# Antibody substitutions against a TusA-related sulfurtransferase

Target, a TusA-related sulfurtransferase from Micromonospora: MQPVHAVVDAGGESWPRVRDVLERHCHRLPPGCVVELLTEDPVVPGEVGAWCAAGGAELLATDETGVPVVLRIRTGGSQHRQWNLED

Starting antibody Fv, numbered sequentially along its heavy (H:) and light (L:) chains: VH: QVQLVQSGAEVKKPGASVKVSCKASGYTFTDYYMHWVRQAPGQGLEWMGYINAESGSTKYAQNFQDRVTMTRDTSISTAYMELSRLRSDDTAVYYCARSDGVSIRPFALDYWGQGTTVTVSS VL: DIVMSQSPSSLSASVGDRVTITCKSSQSLKRLSNPNYFYAWYQQKPGKSPKLLIYWASNRESGVPDRFSGSGSGTDFTLTISSLQPEDFATYYCQQRLSGMTFGQGTKLEIK

The predicted pose of the binder on its target:
């Protein structure tokens, strides 16, 4: 497994709330950090994939072999620099 | 300064329902989950479920699924647990306890209410 | 469901003793980068609510004395009290919190 900088245990939270948390982490973390997301919501993994494809972060891995589903993303997607401008 | 204050002791007959309240103060109520954990006399801790204070979404332990209802009123920062069709083996102390929701920190039960004794006797 | 097995179920010890309580999870969480994240220890004194001692298997909650430490990995977790004090005689519970919560059955620590 790759080293993980942050763990987000989202439980059964819906995508809008999960997205808000992920965007805050990408805003505060340097590019290249790995965030591990744990989710029990069946919709969230697909939404993370779409969010990453739109440039939110880089999707590194998805493990759907159990509950929770485990996703890993890397900060510094195509939109990451915009999020860091406030700092 | 975080404080969870529960409603007082209850004595019930089998077949009745009980509703326990848990009033929160000292933090933003809607940022946290509220859990309910019970403890029968001389026994260990048994998790019953949680409610997301913001959304009202719940998750119940399987052996309570058909009898428990958890609700909250965000205007008064209060969570509720109702257990129906009471049996004598529901005699226990019922605790509310909070956990951090979606965050970088782990879900631990960092603050607990004082407990509410529910006695079910014929 | 994940079963948490504690040992011993009770223990007699003296002030100043070093005590170790063990908890074993029935299921490995090797899928996760940091499975320790999901384990905690609680202290409960008679007539009182439980109190969080250790989160993430080894991190002390604020205000918990240095004599309490947690360790472990995989399925095996320990709570150690390096030098017992009179206020440490209580019941201790381990807990996992992945996909709901499961507590161990408890370990009652009594004065000898």
């Amino acid at each position: 497994m790759q080293p993980v900088h942050a763990v987000v245990d989202a439980g059964g939270e819906s995508w809008p709330r999960v997205r808000d948390v992920l965007e805050r982490h990408c805003h505060r973390l340097p590019p290249g950090c790995v965030v591990e997301l744990l989710t029990e919501d069946p919709v969230v993994p697909g939404e993370v994939g779409a969010w990453c494809a739109a440039g939110g972060a880089e999707l590194l891995a998805t493990d759907e072999t159990g509950v929770p589903v485990v996703l890993r993303i890397r900060t510094g997607g195509s939109q990451h620099r915009q999020w860091n401008l406030e700092d | 300064q975080v404080q969870l204050v529960q409603s007082g002791a209850e004595v019930k007959k089998p077949g009745a329902s009980v509703k326990v309240s848990c009033k929160a103060s000292g933090y933003t109520f809607t940022d946290y989950y509220m859990h309910w954990v019970r403890q029968a006399p001389g026994q260990g801790l048994e998790w019953m479920g949680y409610i997301n204070a913001e959304s009202g979404s719940t998750k119940y332990a399987q052996n309570f699924q058909d009898r428990v209802t958890m609700t909250r009123d965000t205007s008064i920062s209060t969570a509720y647990m109702e257990l129906s069709r009471l049996r004598s083996d529901d005699t226990a102390v019922y605790y509310c306890a909070r956990s951090d929701g979606v965050s970088i920190r782990p879900f631990a039960l960092d603050y607990w209410g004082q407990g509410t004794t529910v006695t079910v006797s014929s | 469901d994940i079963v948490m097995s504690q040992s011993p179920s009770s223990l007699s010890a003296s002030v100043g003793d070093r005590v170790t309580i063990t908890c074993k999870s029935s299921q490995s969480l090797k899928r996760l980068s940091n499975p320790n994240y999901f384990y905690a220890w609680y202290q409960q004194k008679p007539g009182k609510s439980p109190k969080l001692l250790i989160y993430w298997a080894s991190n002390r909650e604020s205000g918990v004395p240095d004599r309490f430490s947690g360790s472990g990995s995989g399925t095996d977790f320990t709570l150690t009290i390096s030098s017992l004090q009179p206020e440490d005689f209580a019941t201790y519970y381990c807990q996992q919190r992945l996909s709901g919560m499961t507590f161990g059955q408890g370990t009652k620590l009594e004065i000898k």

All structures are computed, and each outcome comes from comparing predicted interfaces rather than from measurement.

## 1. L:Y37K

L:Tyr37 in CDR-L1 rests against Val7 on a target strand. Does the L:Y37K variant retain, exceed or fall short of the starting design's predicted binding?

It exceeds it and becomes the running best. The lysine only grazes target Val4 and Val7. Nearby, L:Arg31 gains packing against target Asp63 and Val70, and L:Leu32 against target Ala61, while L:Ser33 loses its hydrogen bonds to target Glu36. Lysine's own contacts do not explain the gain, which may come from the loop settling differently.

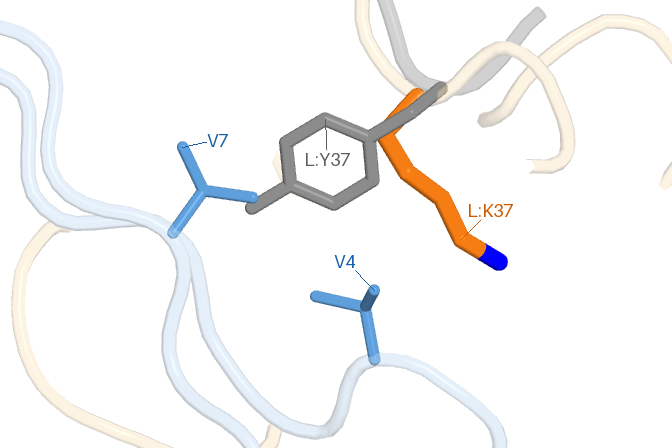
L:Y37K near target Val4 and Val7 (blue), with the old side chain gray, the new one orange and the old binder laid onto the new pose. Throughout, dashed lines are the polar contacts of just the one model drawn; the text follows the consensus of the predictions, so the two can differ.

## 2. H:G101M

H:Gly101 in CDR-H3 brushes target Val7, Val8 and Asp9. Is the H:G101M variant predicted to bind worse than the running best?

No, it is far better, and the substitution is carried forward. H:Met101 forms a backbone-to-backbone hydrogen bond with target Asp9 and lies against target Ala10 and Val21, while H:Ser55 gains contact with target Arg17. Methionine probably covers nonpolar surface that glycine cannot reach, and its less flexible backbone may favor pairing with the strand.

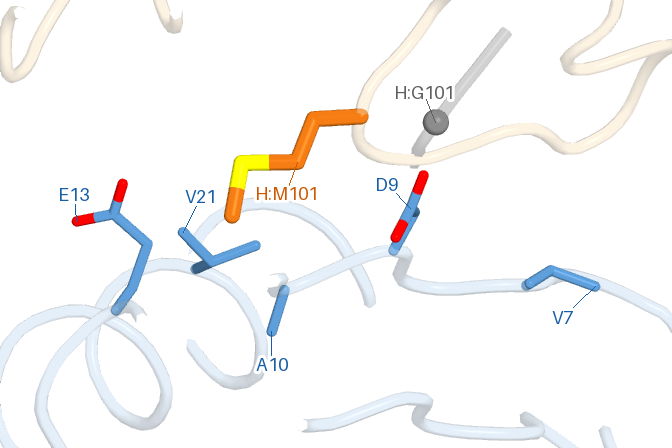
H:G101M with target Val7, Asp9, Ala10, Glu13 and Val21.

## 3. L:R31L

L:Arg31 in CDR-L1 forms a salt bridge with target Asp63, hydrogen-bonds to the target backbone at Asp63 and Pro68, and leans on target Asp63 and Val70. What happens to predicted binding in the L:R31L variant?

It goes down, so arginine stays. Leucine keeps the packing but cannot make the polar bonds, the likely reason for the drop. L:Leu32 also loses its backbone hydrogen bond to target Asp63. New contacts from H:Asn52 to target Glu13 and from L:Ser33 to target Glu36 do not compensate.

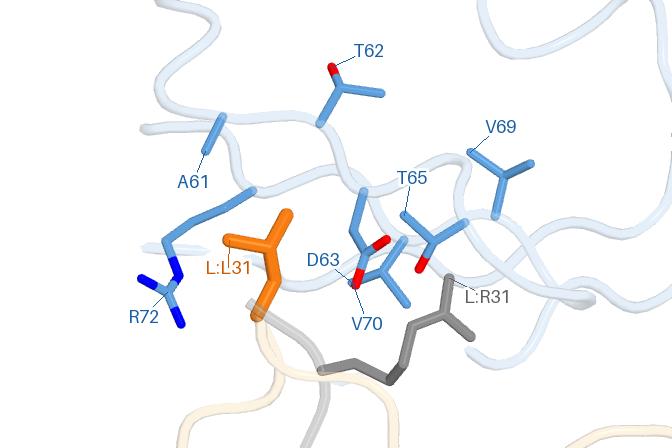
L:R31L with target Ala61, Asp63, Val70 and Arg72.

## 4. L:R31S

L:Arg31 still holds target Asp63, Pro68 and Val70. If L:R31S were made, would binding suffer?

Yes, predicted binding would suffer greatly, and the variant is dropped. Serine finds a hydrogen bond to target Glu36, but arginine's contacts vanish, as does the bond from L:Leu32 to target Asp63. Short and uncharged, serine seems unable to supply either the salt bridge or the packing.

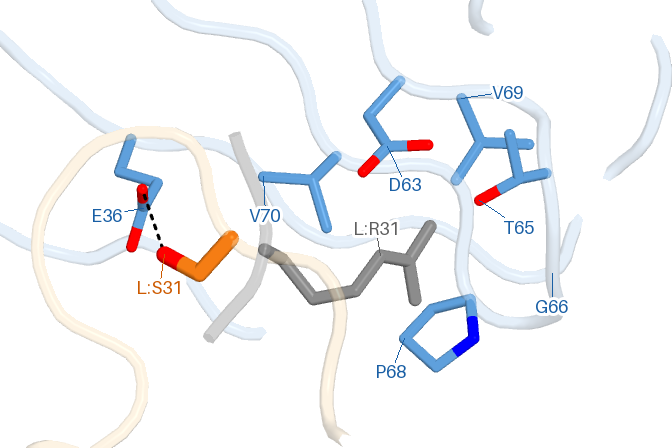
L:R31S with target Glu36, Asp63, Pro68 and Val70.

## 5. H:S99T

H:Ser99 in CDR-H3 has no consistent contact with the target. Does the H:S99T variant retain, exceed or fall short of the running best's predicted binding?

It retains it, and the running best is unchanged. Threonine also stays clear of the target, so its extra methyl group presumably has little to act on. H:Ser55 loses contact with target Arg17 at no evident cost.

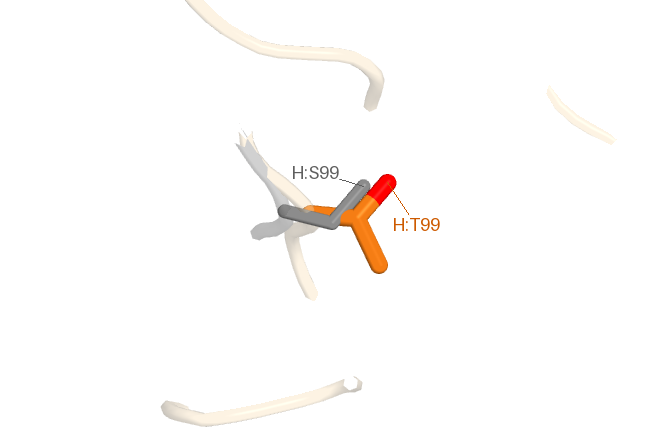
H:S99T, with no target residue near enough to draw.

## 6. H:I104P

H:Ile104 in CDR-H3 skims target His5 and Leu29. Is the H:I104P variant expected to bind worse than the running best?

No, it is about equivalent, and isoleucine stays. Proline makes no lasting target contact, and L:Leu32 loses its backbone hydrogen bond to target Asp63. Neither that bond nor isoleucine's light contact appears essential.

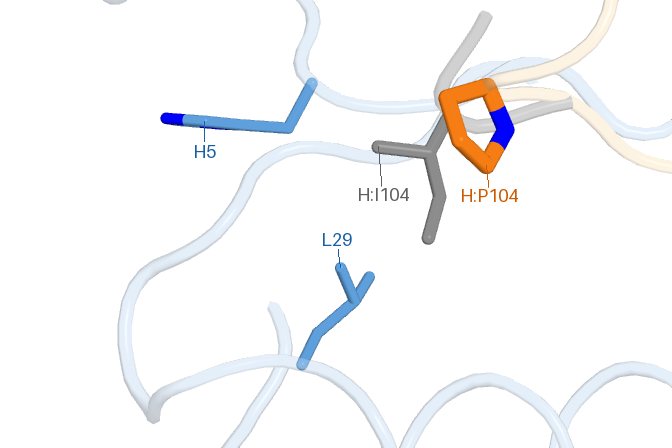
H:I104P with target His5 and Leu29.

## 7. L:R31P/L:P35G

In CDR-L1, L:Arg31 engages target Asp63, Pro68 and Val70, whereas L:Pro35 has no regular target partner. What happens to predicted binding in the L:R31P/L:P35G variant?

It falls, and neither substitution is kept. L:Pro31 only brushes target Asp63, and L:Gly35 stays off the target. Losing arginine's bonds is a plausible cause, consistent with the other substitutions there, though an effect of the glycine cannot be separated out.

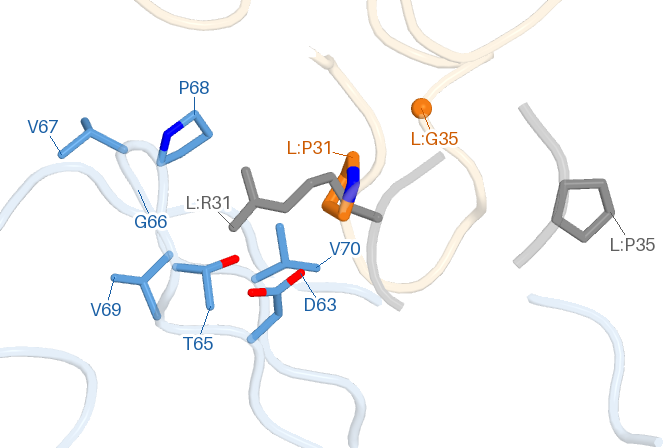
L:R31P/L:P35G with target Asp63, Gly66, Pro68 and Val70.

## 8. L:Y39L

L:Tyr39 in CDR-L1 makes no sustained target contact. If L:Y39L were made, would binding suffer?

No, it is predicted to hold steady, and tyrosine stays. Leucine is likewise out of contact, which probably explains the tolerance. L:Leu32 loses its packing against target Ala61 without apparent penalty.

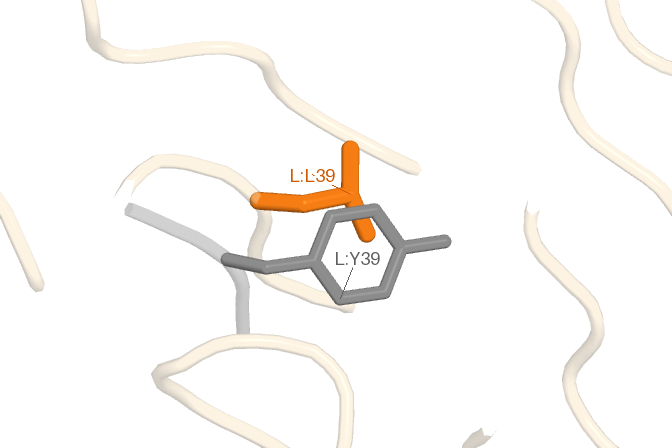
L:Y39L, with no target residue close enough to show.

## 9. H:I104L

H:Ile104 lies just within reach of target His5 and Leu29. Does the H:I104L variant retain, exceed or fall short of the running best's modelled binding?

It retains it and is not adopted. Leucine settles against target His5 and Ala6. Since both this closer fit and proline's loss of contact are neutral, the side chain here seems to contribute little.

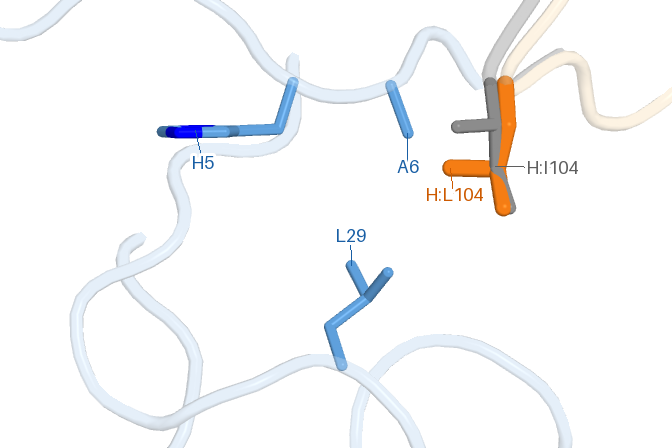
H:I104L with target His5, Ala6 and Leu29.

## 10. H:V102W

H:Val102 in CDR-H3 touches Val8 on a target strand and His25 on a target helix. Is the H:V102W variant predicted to bind worse than the running best?

No, it is roughly equivalent, so valine remains. Tryptophan keeps those partners and adds target Ala6, Val21, Cys26, Leu29 and Val35, while H:Ser55 loses contact with target Arg17. There appears to be room for a large ring, but the contacts do not explain why filling it brings no gain.

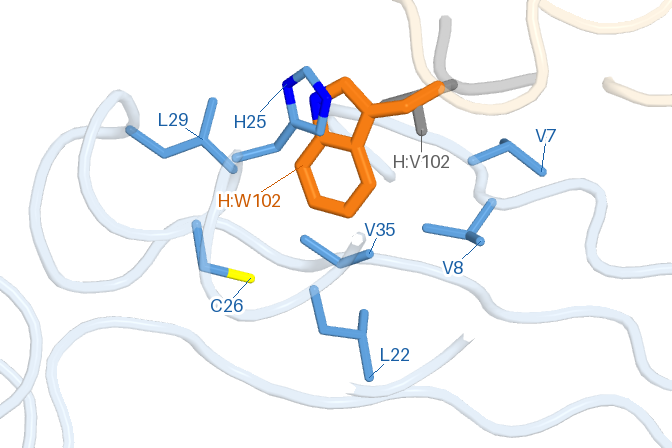
H:V102W with target Val8, His25, Cys26, Leu29 and Val35.

## 11. L:N34E

L:Asn34 in CDR-L1 makes glancing contact with target Met1, Val4, Glu36 and Arg72. What happens to predicted binding in the L:N34E variant?

It stays put, as does the running best. Glutamate only grazes target Val4 and Arg72 and forms no salt bridge, so its charge may be too peripheral to matter.

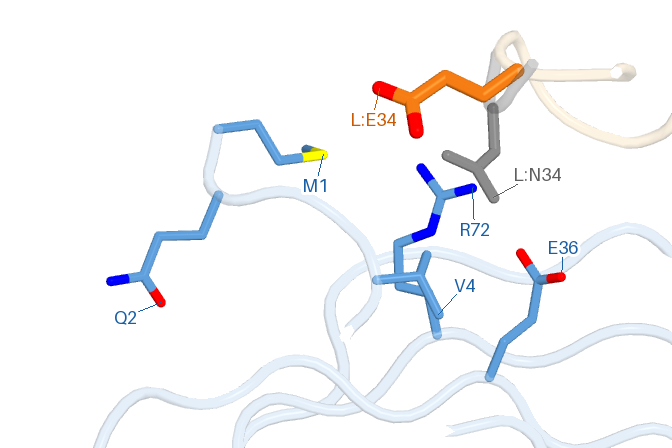
L:N34E with target Met1, Val4, Glu36 and Arg72.

## 12. H:V102F

H:Val102 sits against target Val8 and His25. If H:V102F were made, would binding suffer?

No, computed binding would hold steady, and valine is again kept. Phenylalanine additionally reaches target Ala6, Val21 and Leu29. As with tryptophan, wider contact brings no advantage, suggesting that valine already provides the useful packing.

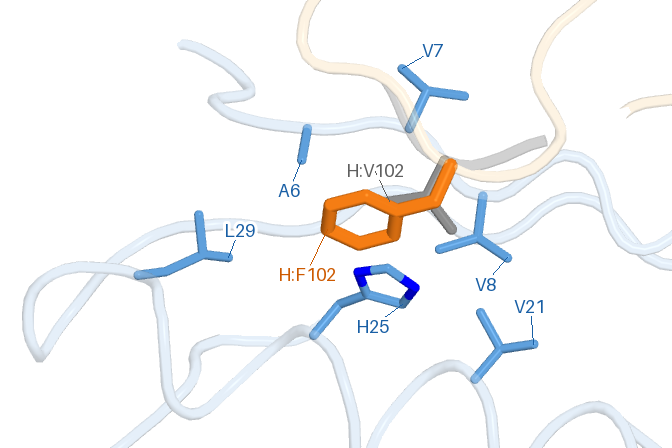
H:V102F with target Ala6, Val8, Val21, His25 and Leu29.

## 13. H:S55F/L:L32F

H:Ser55 in CDR-H2 hydrogen-bonds to target Glu13 and touches target Arg17. L:Leu32 in CDR-L1 lies across target Ala61, Thr62, Asp63, Val70 and Arg72, with a backbone hydrogen bond to that aspartate. Does the H:S55F/L:L32F variant retain, exceed or fall short of the running best's predicted binding?

It exceeds it, and both substitutions are carried forward. H:Phe55 gives up serine's hydrogen bond and spreads over target Glu13, Arg17 and Val21. L:Phe32 keeps leucine's contacts and adds target Glu36. Meanwhile, H:Glu54 loses its salt bridge to target Arg17 and nears the like-charged target Asp20. Added packing probably outweighs these costs, but this variant alone cannot show which ring matters.

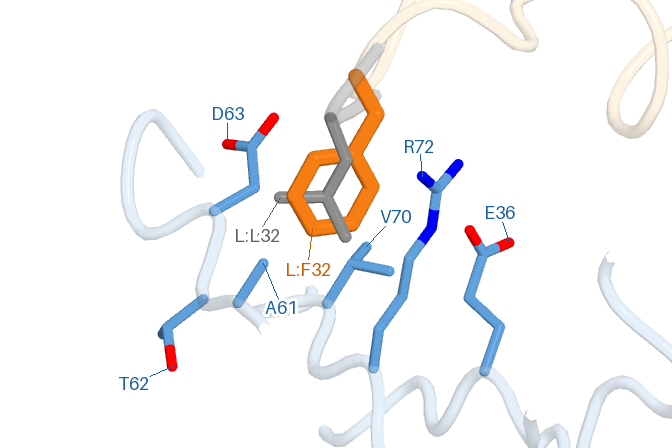
L:L32F with target Glu36, Ala61, Thr62, Asp63, Val70 and Arg72.

## 14. H:F55S

H:Phe55 now covers target Glu13, Arg17 and Val21. Is the H:F55S variant predicted to bind worse than the running best?

Yes, it is worse, so phenylalanine stays. Serine regains its hydrogen bond to target Glu13 and touches target Arg17, but misses target Val21. Because L:Phe32 is still present, this isolates a benefit of H:Phe55, probably from its ring covering the helix surface.

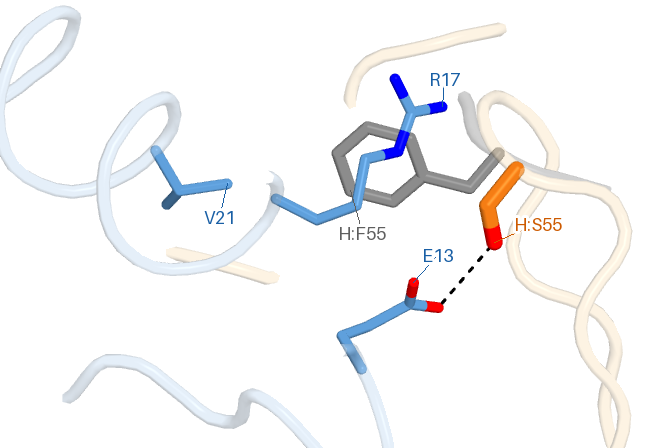
H:F55S with target Glu13, Arg17 and Val21.

## 15. L:F32G

L:Phe32 spans target Glu36, Ala61, Thr62, Asp63, Val70 and Arg72. What happens to predicted binding in the L:F32G variant?

It stays about level, and the running best is unchanged. Glycine loses the ring's packing but keeps the backbone hydrogen bond to target Asp63, while L:Arg31 stops leaning on that aspartate. The ring appears dispensable, which points to H:Phe55 as the main source of the paired gain.

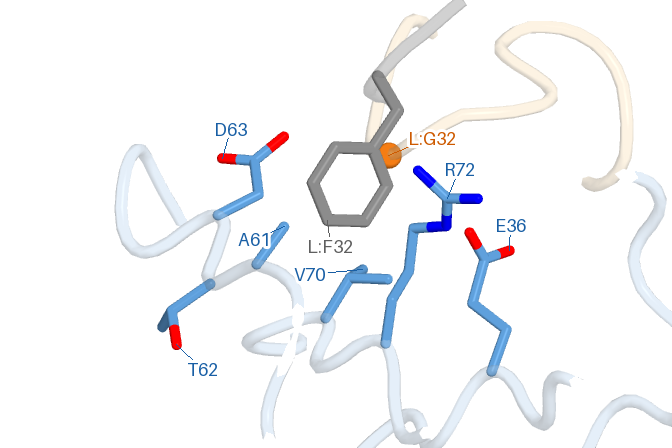
L:F32G with target Glu36, Ala61, Thr62, Asp63, Val70 and Arg72.

## What the predictions favor

The overall best is variant 13, which carries H:S55F/H:G101M/L:L32F/L:Y37K. Its interface is confidently modelled, and it is predicted to bind far better than the start.

Its sequence: VH: QVQLVQSGAEVKKPGASVKVSCKASGYTFTDYYMHWVRQAPGQGLEWMGYINAEFGSTKYAQNFQDRVTMTRDTSISTAYMELSRLRSDDTAVYYCARSDMVSIRPFALDYWGQGTTVTVSS VL: DIVMSQSPSSLSASVGDRVTITCKSSQSLKRFSNPNKFYAWYQQKPGKSPKLLIYWASNRESGVPDRFSGSGSGTDFTLTISSLQPEDFATYYCQQRLSGMTFGQGTKLEIK

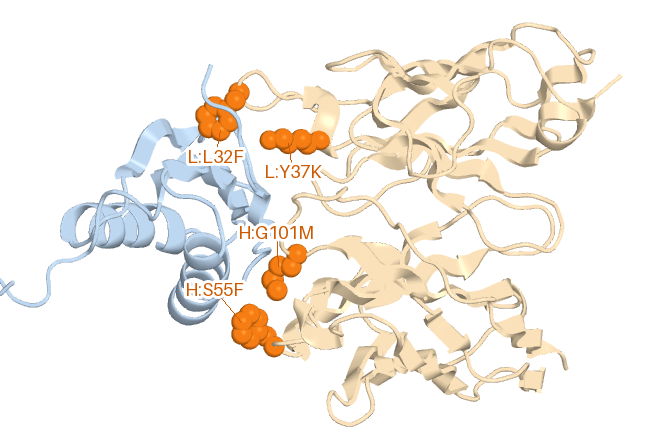
The whole final complex, with the target pale blue, the binder pale orange and side chains that differ from the start as orange spheres.

Along the target strand from Val7 to Asp9, the predictions favor backbone pairing by H:Met101 and H:Ser103. Beside it they favor sizeable nonpolar side chains that reach Val21 on the target helix: methionine at H:101 and phenylalanine at H:55.

The target's acidic residues appear to suit positive partners. Arginine at L:31, bonded to target Asp63 and the neighboring backbone, outperforms every variant that replaces it. Lysine is favored over tyrosine at L:37 and forms a salt bridge with target Glu36 in the final model. L:Arg97 pairs with target Asp9 and H:Lys59 with target Glu40, while H:Phe107 and L:Phe38 cover target Leu38, although no variant tests these positions.

The changes to avoid, by these predictions, are removing L:Arg31 and returning to serine at H:55, glycine at H:101 or tyrosine at L:37. More contact is not automatically better: extra packing at H:102, H:104 or L:32 leaves predicted binding about the same.